User: Which surface of phosphoribosyl-ATP diphosphatase does this 68-residue minibinder cover?

Target: MTNFLKVKEFMKTFGQEVLNKPSFPDHKTVNLRLELIKEELNELEEAIEKKDLVEVADALTDILYVTYGAGHAFGIDLDSCFNEVQSSNMSKLDNNGKPIYNEYGKVLKGPNYFEPNLKKFID

Starting binder: VSDPRVRRILYLHLERKARRALRELGGRGVSVDEIAELEARRYARLFGGDLEAAREFMRELIRELARQ

The two are predicted to dock like this:
Amino acid sequence: MTNFLKVKEFMKTFGQEVLNKPSFPDHKTVNLRLELIKEELNELEEAIEKKDLVEVADALTDILYVTYGAGHAFGIDLDSCFNEVQSSNMSKLDNNGKPIYNEYGKVLKGPNYFEPNLKKFID
Amino acid sequence: VSDPRVRRILYLHLERKARRALRELGGRGVSVDEIAELEARRYARLFGGDLEAAREFMRELIRELARQ
Repeated sequence: MTNFLKVKEFMKTFGQEVLNKPSFPDHKTVNLRLELIKEELNELEEAIEKKDLVEVADALTDILYVTYGAGHAFGIDLDSCFNEVQSSNMSKLDNNGKPIYNEYGKVLKGPNYFEPNLKKFID
Repeated sequence: VSDPRVRRILYLHLERKARRALRELGGRGVSVDEIAELEARRYARLFGGDLEAAREFMRELIRELARQ
């Protein structure tokens, strides 16, 4: 079971709304989901300032948790979206499965590169 | 906070934050009422910036958890 699906289980168990198709939920839900992500990002910043690695791990995990919660609130399959983005990122490799660098160390796009297409998971 | 969809999300998110605040600040001798005020100010944006709504919610939540 993926972390995205674990968050879905939590939300269903505790009565938080999960959409099954991509759409905007009620505007109050949209606003709250945005603010939850912002709040956890602020807590990560505070953990970094305190140099507290346990709190950094907690804040990063909470960012994942509330971000996956927002995915379910919008009915967006973030596992499929993540796989598409990952495949696009790895498509930068050459035909031998190796990264290509210019003389300054910048990663170039290989001959098989493609842009991610998330529209197919929304429409 | 009257919308049950919003209240349900808020409660589950803030309960864990409140328990951490009680453990950490309570362990330093900060009173339950002061902890509730600090947490209300900290999380007021989750209530749309309505500080009084945040105070009402956090006082109830923090006092309930402190009795456990």

Expert: It covers a mostly helical surface with two kinds of chemistry. One part offers nonpolar side chains, including the target's Phe10, Phe14, Leu32 and Leu36, beside a loop running from Gly15 to Glu17. The other is acidic, with Glu39, Glu40, Glu43, Asp58 and Asp62. The binder's first helix spans both parts, and its second lies along the target helix carrying Leu32 through Glu46. All structures here are predicted, and every outcome reflects a computed assessment of the interface, not a measurement.

User: What happens with Arg5→His, Leu12→Ala and Gly27→Pro in the binder?

Expert: This candidate ranks better than the start and becomes the current lead. Arg5 forms a salt bridge with the target's Asp26, whereas His5 rests against the target's Gln16 and Glu17 and hydrogen-bonds to the Glu17 backbone and Thr29. Ala12 keeps only Phe10 of the target residues that Leu12 touches, giving up Phe14 and Gln16. Position 27 stays clear of the target, and the binder's Asp3 gains a salt bridge to the target's Lys28. The histidine's fit against the loop may help, but the three substitutions cannot be separated here.

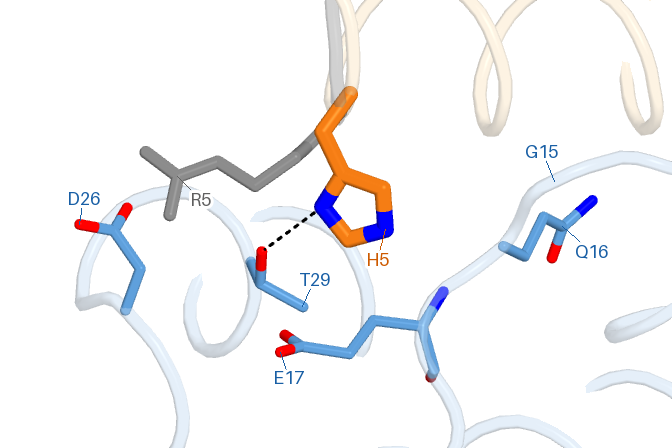
Arg5→His near the target's Gln16, Glu17, Asp26 and Thr29, with the old side chain gray, the new one orange and target residues blue. Each close-up shows one of several predicted models, with close polar atoms joined by dashes; only those that persist from model to model count as bonds in the text.

User: What about Met58→Leu?

Expert: The ranking is about the same, so the current lead stays. This position is in the binder's third helix, where neither side chain makes lasting contact with the target.

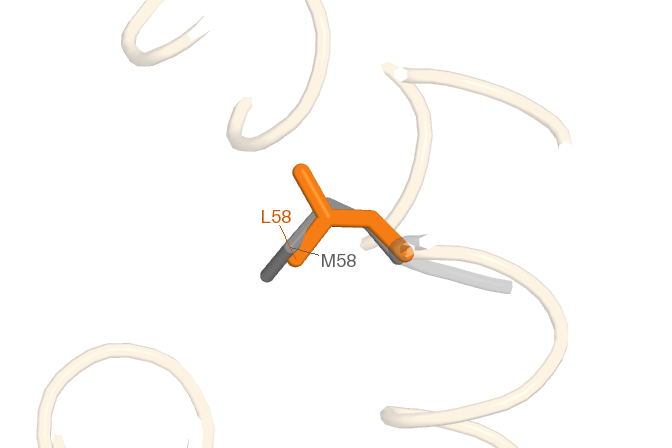
Met58→Leu, with no target residue near enough to be drawn.

User: How do Asp3→Gln, Arg8→Tyr and Leu46→Val fare?

Expert: They rank far worse and are dropped. Gln3, in a binder loop, removes a negative charge near the target's Asp26 but also loses the Lys28 salt bridge. Tyr8 still touches the target's Gly15 without arginine's hydrogen bond to its backbone. The shorter Val46, in the second helix, keeps the target's Leu36 but no longer reaches Glu35. The binder's His13 also loses its hydrogen bond to the target's Glu40. Any of these losses could contribute.

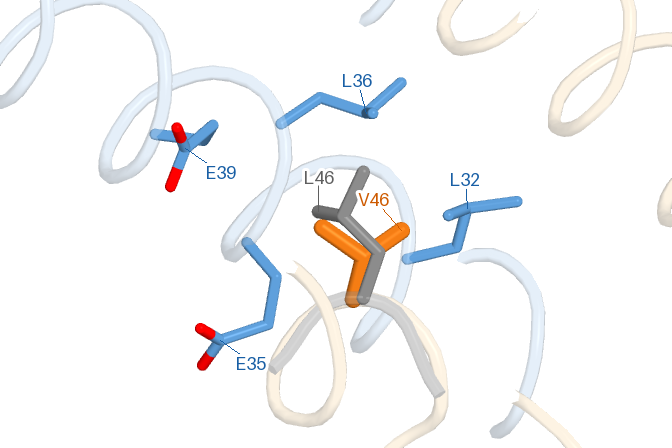
Leu46→Val beside the target's Leu32, Glu35, Leu36 and Glu39.

User: And Val6→Thr, Arg8→Gly and Leu46→Trp?

Expert: This candidate ranks far worse, and the current lead is kept. The prediction cannot place the binder reliably, so the new contacts are unknown. In the lead, Val6 grazes the target's Lys28 and Leu32, Arg8 bonds to the Gly15 backbone, and Leu46 lies against Glu35 and Leu36. Threonine adds polarity, glycine removes a side chain and can weaken a helix, and tryptophan may be too bulky, but none is tested alone.

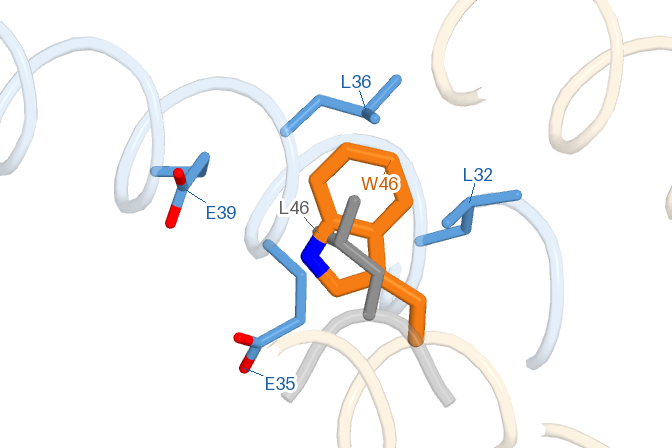
Leu46→Trp with the target's Leu32, Glu35, Leu36 and Glu39.

User: What comes of Asp3→Tyr, Ile9→Asp and His13→Lys?

Expert: The result is a far worse ranking, and none is retained. Again no dependable arrangement of the complex emerges. In the lead, Asp3 pairs with the target's Lys28, Ile9 nestles among Gln16, Leu32 and Arg33, and His13 covers Leu36 while bonding to Glu40. Burying an aspartate beside the target's Leu32 is plausibly costly, though the other substitutions may matter as much.

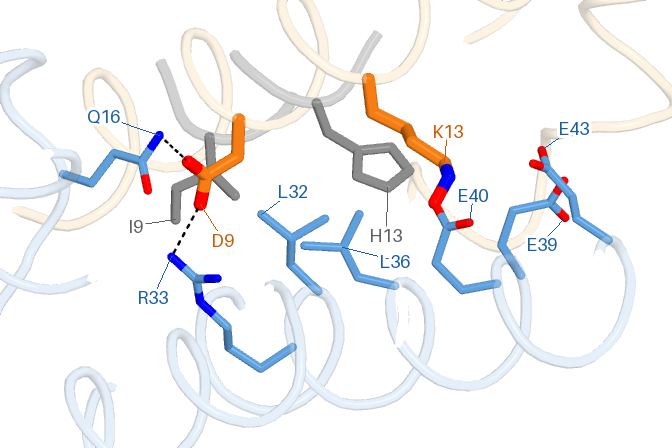
Ile9→Asp and His13→Lys near the target's Gln16, Leu32, Arg33, Leu36 and Glu40.

User: Where do Arg8→Ser, Ile9→Val and Arg45→Ile land?

Expert: They rank worse, so the current lead is unchanged. Ser8 hydrogen-bonds to the backbone of the target's Phe14 in place of Gly15. Val9 keeps isoleucine's partners, with one carbon fewer to fill the space. Ile45, in the second helix, touches the target's Glu35 but cannot form arginine's salt bridge with it. The binder's Asp3 is also no longer near the target's Asp26. Looser packing or the changed polar contacts could explain the decline.

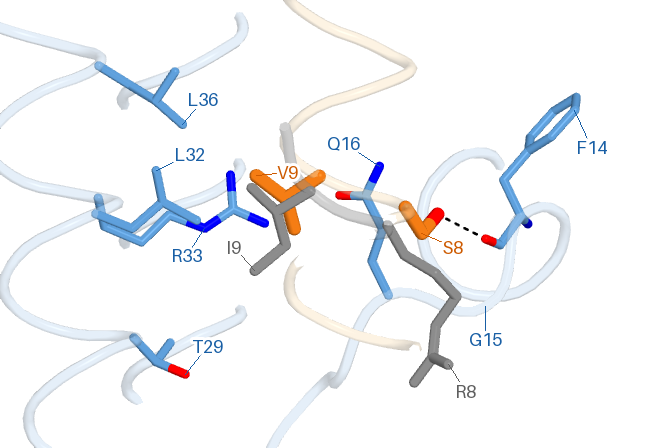
Ile9→Val and Arg8→Ser near the target's Phe14, Gly15, Gln16, Leu32 and Arg33.

User: What does His5→Ser do?

Expert: It ranks worse and is set aside. Serine preserves the hydrogen bond to the target's Glu17 backbone, but loses the ring's packing against Gln16 and Glu17 and the bond to Thr29. Elsewhere, the binder's Arg42 gains a salt bridge to the target's Glu39, while Asp3 loses its bridge to Lys28. This single substitution suggests that histidine offers more than a backbone hydrogen bond, probably by covering the loop.

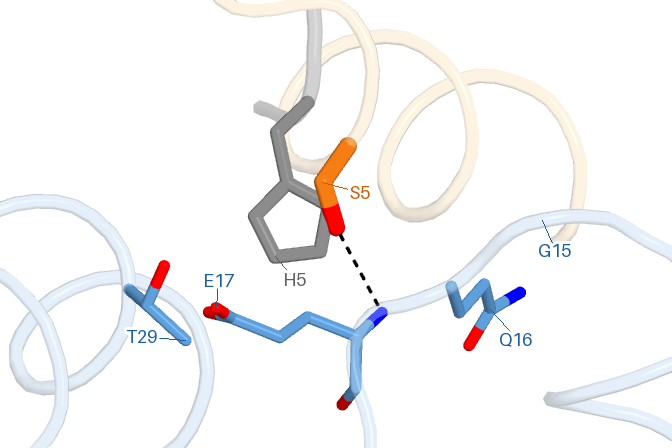
His5→Ser beside the target's Gly15, Gln16, Glu17 and Thr29.

User: And Lys17→His?

Expert: The candidate ranks far worse and is not kept. Lys17 extends from the first helix to form salt bridges with the target's Glu40, Glu43 and Asp62. Histidine, shorter and mostly uncharged, only brushes the glutamates, and the binder's Arg20 also loses its bridge to Glu43. The likely lesson is that this acidic cluster needs a positive charge on a long side chain.

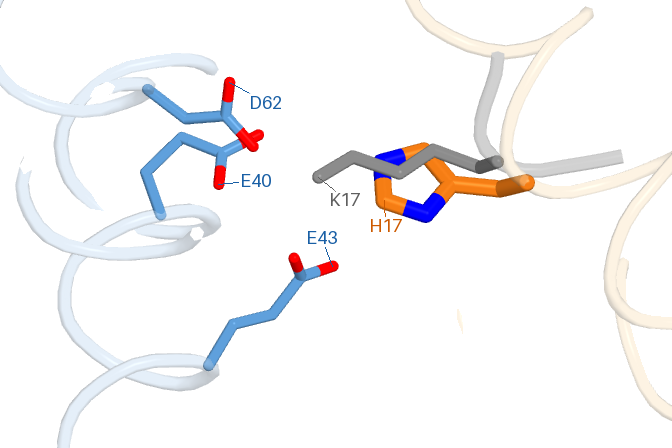
Lys17→His facing the target's Glu40, Glu43 and Asp62.

User: How does Val6→Ile compare?

Expert: It ranks better, and this candidate becomes the current lead. Valine only skims the target's Lys28 and Leu32, while isoleucine sits against both. Its extra carbon probably fills a gap beside the leucine and the nonpolar stem of the lysine. The gain comes even though the binder's Asp3 loses its salt bridge to Lys28.

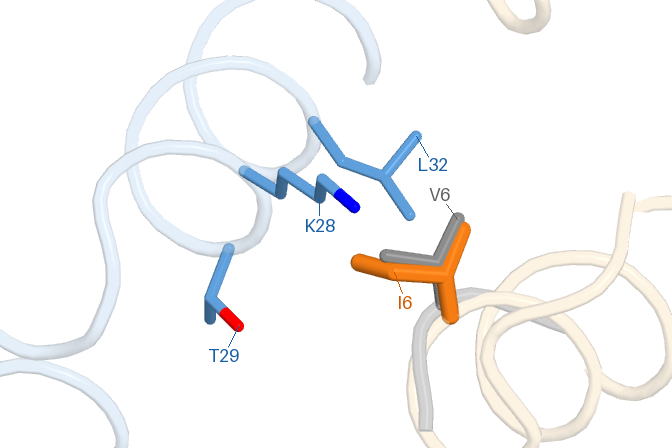
Val6→Ile next to the target's Lys28, Thr29 and Leu32.

User: What about His5→Tyr, Ile9→Tyr and Leu10→Thr?

Expert: Together they rank far worse and are discarded. The binder's position becomes too uncertain to read contacts from. In the lead, His5 lies along the target's Gln16 and Glu17, while Ile9 and Leu10 both meet Leu32. The larger tyrosines may crowd this region, and threonine offers less nonpolar surface than leucine, but the cause is unresolved.

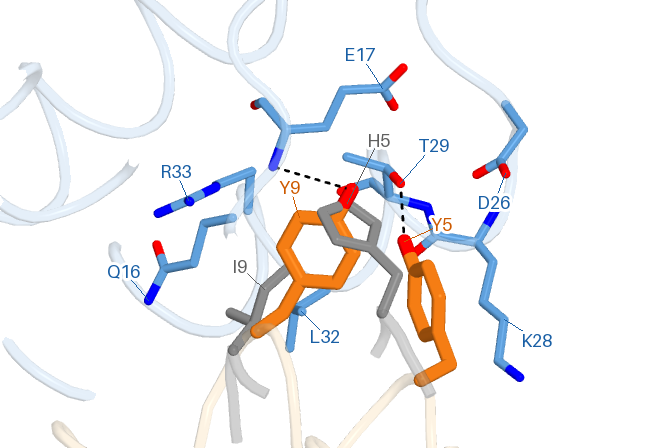
Ile9→Tyr and His5→Tyr near the target's Gln16, Glu17, Thr29, Leu32 and Arg33.

User: What is the outcome of Glu15→Leu with Arg45→Lys?

Expert: The pair ranks better, and both are carried into the current lead. Position 15, in the first helix, has no persistent contact with the target before or after. Arg45 bridges to the target's Glu35 but also sits near its positive Lys38, whereas Lys45 only grazes Glu35. Easing that repulsion might help, as might removing a negative charge from a binder facing an acidic surface. The contacts do not settle it.

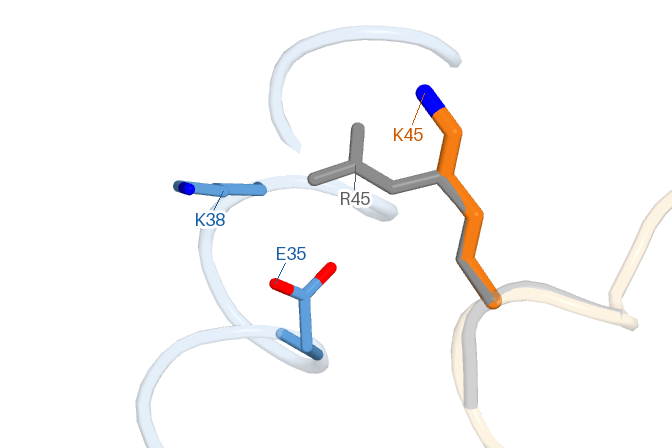
Arg45→Lys near the target's Glu35 and Lys38.

User: And Leu38→Val with Arg42→Lys?

Expert: The ranking hardly moves, and neither is adopted. Both are in the second helix, with position 38 off the interface. Arg42 forms salt bridges with the target's Glu43 and Glu46, while lysine only lightly touches these and Glu39. Those bridges seem dispensable, at least while the positive charge remains.

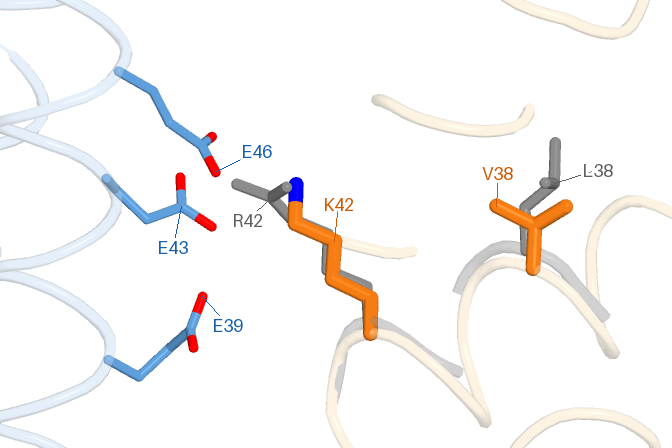
Arg42→Lys and Leu38→Val, with the target's Glu39, Glu43 and Glu46.

User: What does Leu38→Val do alone?

Expert: It ranks about the same, leaving the current lead in place. Neither side chain engages the target. This makes it unlikely that the previous pair hides a gain cancelling a loss.

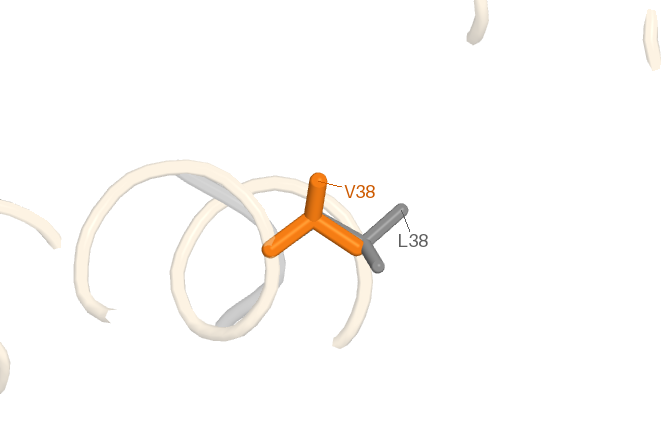
Leu38→Val, with no target residue close enough to show.

User: How about Val32→Pro?

Expert: There is no real change in rank, and valine stays. Neither residue holds a contact with the target from this position in the binder's second helix. Proline often disrupts helices, but it appears tolerated here.

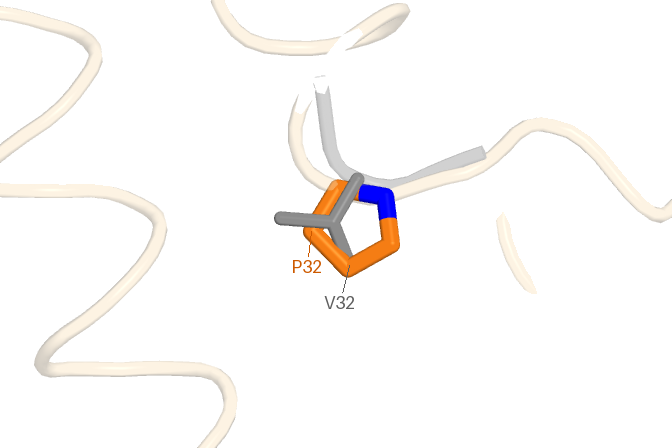
Val32→Pro, with no target residue within drawing range.

User: What happens with Arg16→Glu and Arg42→Lys?

Expert: This candidate ranks about level with the current lead, which is retained. Arg16, in the first helix, forms salt bridges with the target's Asp58 and Asp62, and glutamate loses them without finding new partners. Lys42 again makes only glancing contact with the target's Glu39, Glu43 and Glu46. The contacts do not explain why reversing a charge costs so little, but position 16 appears much less demanding than its neighbour, Lys17.

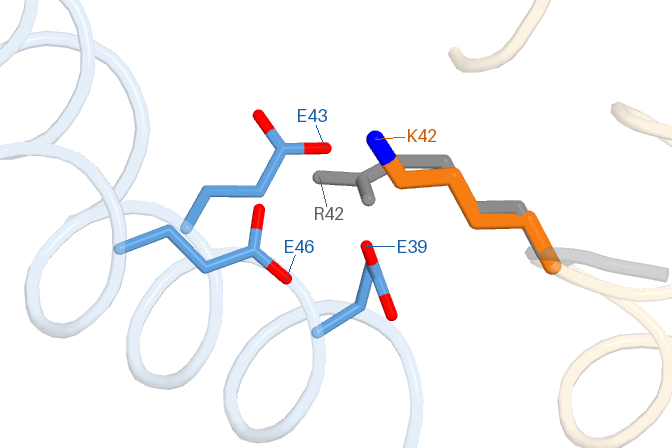
Arg42→Lys beside the target's Glu39, Glu43 and Glu46.

User: And Arg8→Val, Arg42→Trp and Leu46→Phe?

Expert: They rank far worse and are not carried forward. Val8 touches the target's Gly15 and Gln16 but loses the backbone hydrogen bond. Trp42 trades salt bridges for a hydrogen bond to the target's Glu39 and contact with Glu46. Phe46 adds Glu39 to leucine's partners, the target's Leu32, Glu35 and Leu36. The binder's Ile6 also gains contact with the target's Thr29, and Lys45 a bridge to Glu39, but His5 loses its hold on Gln16 and Glu17. The bulkier residues may shift the binder away from that loop, though no single substitution can be blamed.

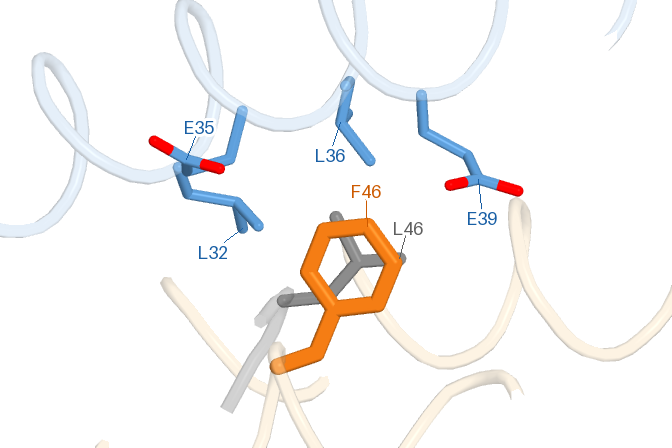
Leu46→Phe against the target's Leu32, Glu35, Leu36 and Glu39.

User: Which design comes out best, and what does this target want from a binder?

Expert: The best carries Arg5→His, Val6→Ile, Leu12→Ala, Glu15→Leu, Gly27→Pro and Arg45→Lys. It ranks far better than the start and has a confidently predicted interface, though whether it really binds is unknown.

Final binder: VSDPHIRRILYAHLLRKARRALRELGPRGVSVDEIAELEARRYAKLFGGDLEAAREFMRELIRELARQ

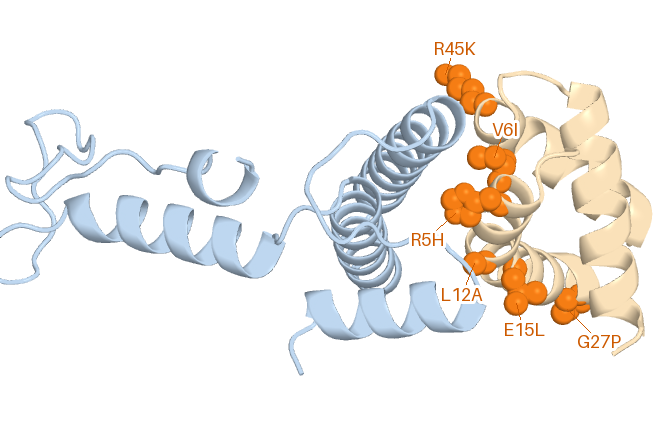
The whole final complex, with the target pale blue, the binder pale orange and side chains that differ from the start as orange spheres.

Single substitutions give the clearest guidance. The predictions favor a long, positive side chain at binder position 17 for the target's Glu40, Glu43 and Asp62. They prefer isoleucine to valine at position 6, against the target's Lys28 and Leu32, and histidine to serine at position 5, along Gln16 and Glu17.

Less directly, they favor keeping the binder's Ile9, Leu10 and Leu46 as aliphatic packing around the target's Leu32, with Arg8 bonding to the target's Gly15 backbone and His13 to Glu40. Every candidate altering these ranks worse, always with other substitutions present. The salt bridges from binder positions 16 and 42 seem optional, and the changes tried at 32, 38 and 58 make little difference.

The predictions argue against losing the binder's Lys17 or shrinking His5 and, more tentatively, against placing polar residues or bulky aromatics in the packing around the target's Leu32.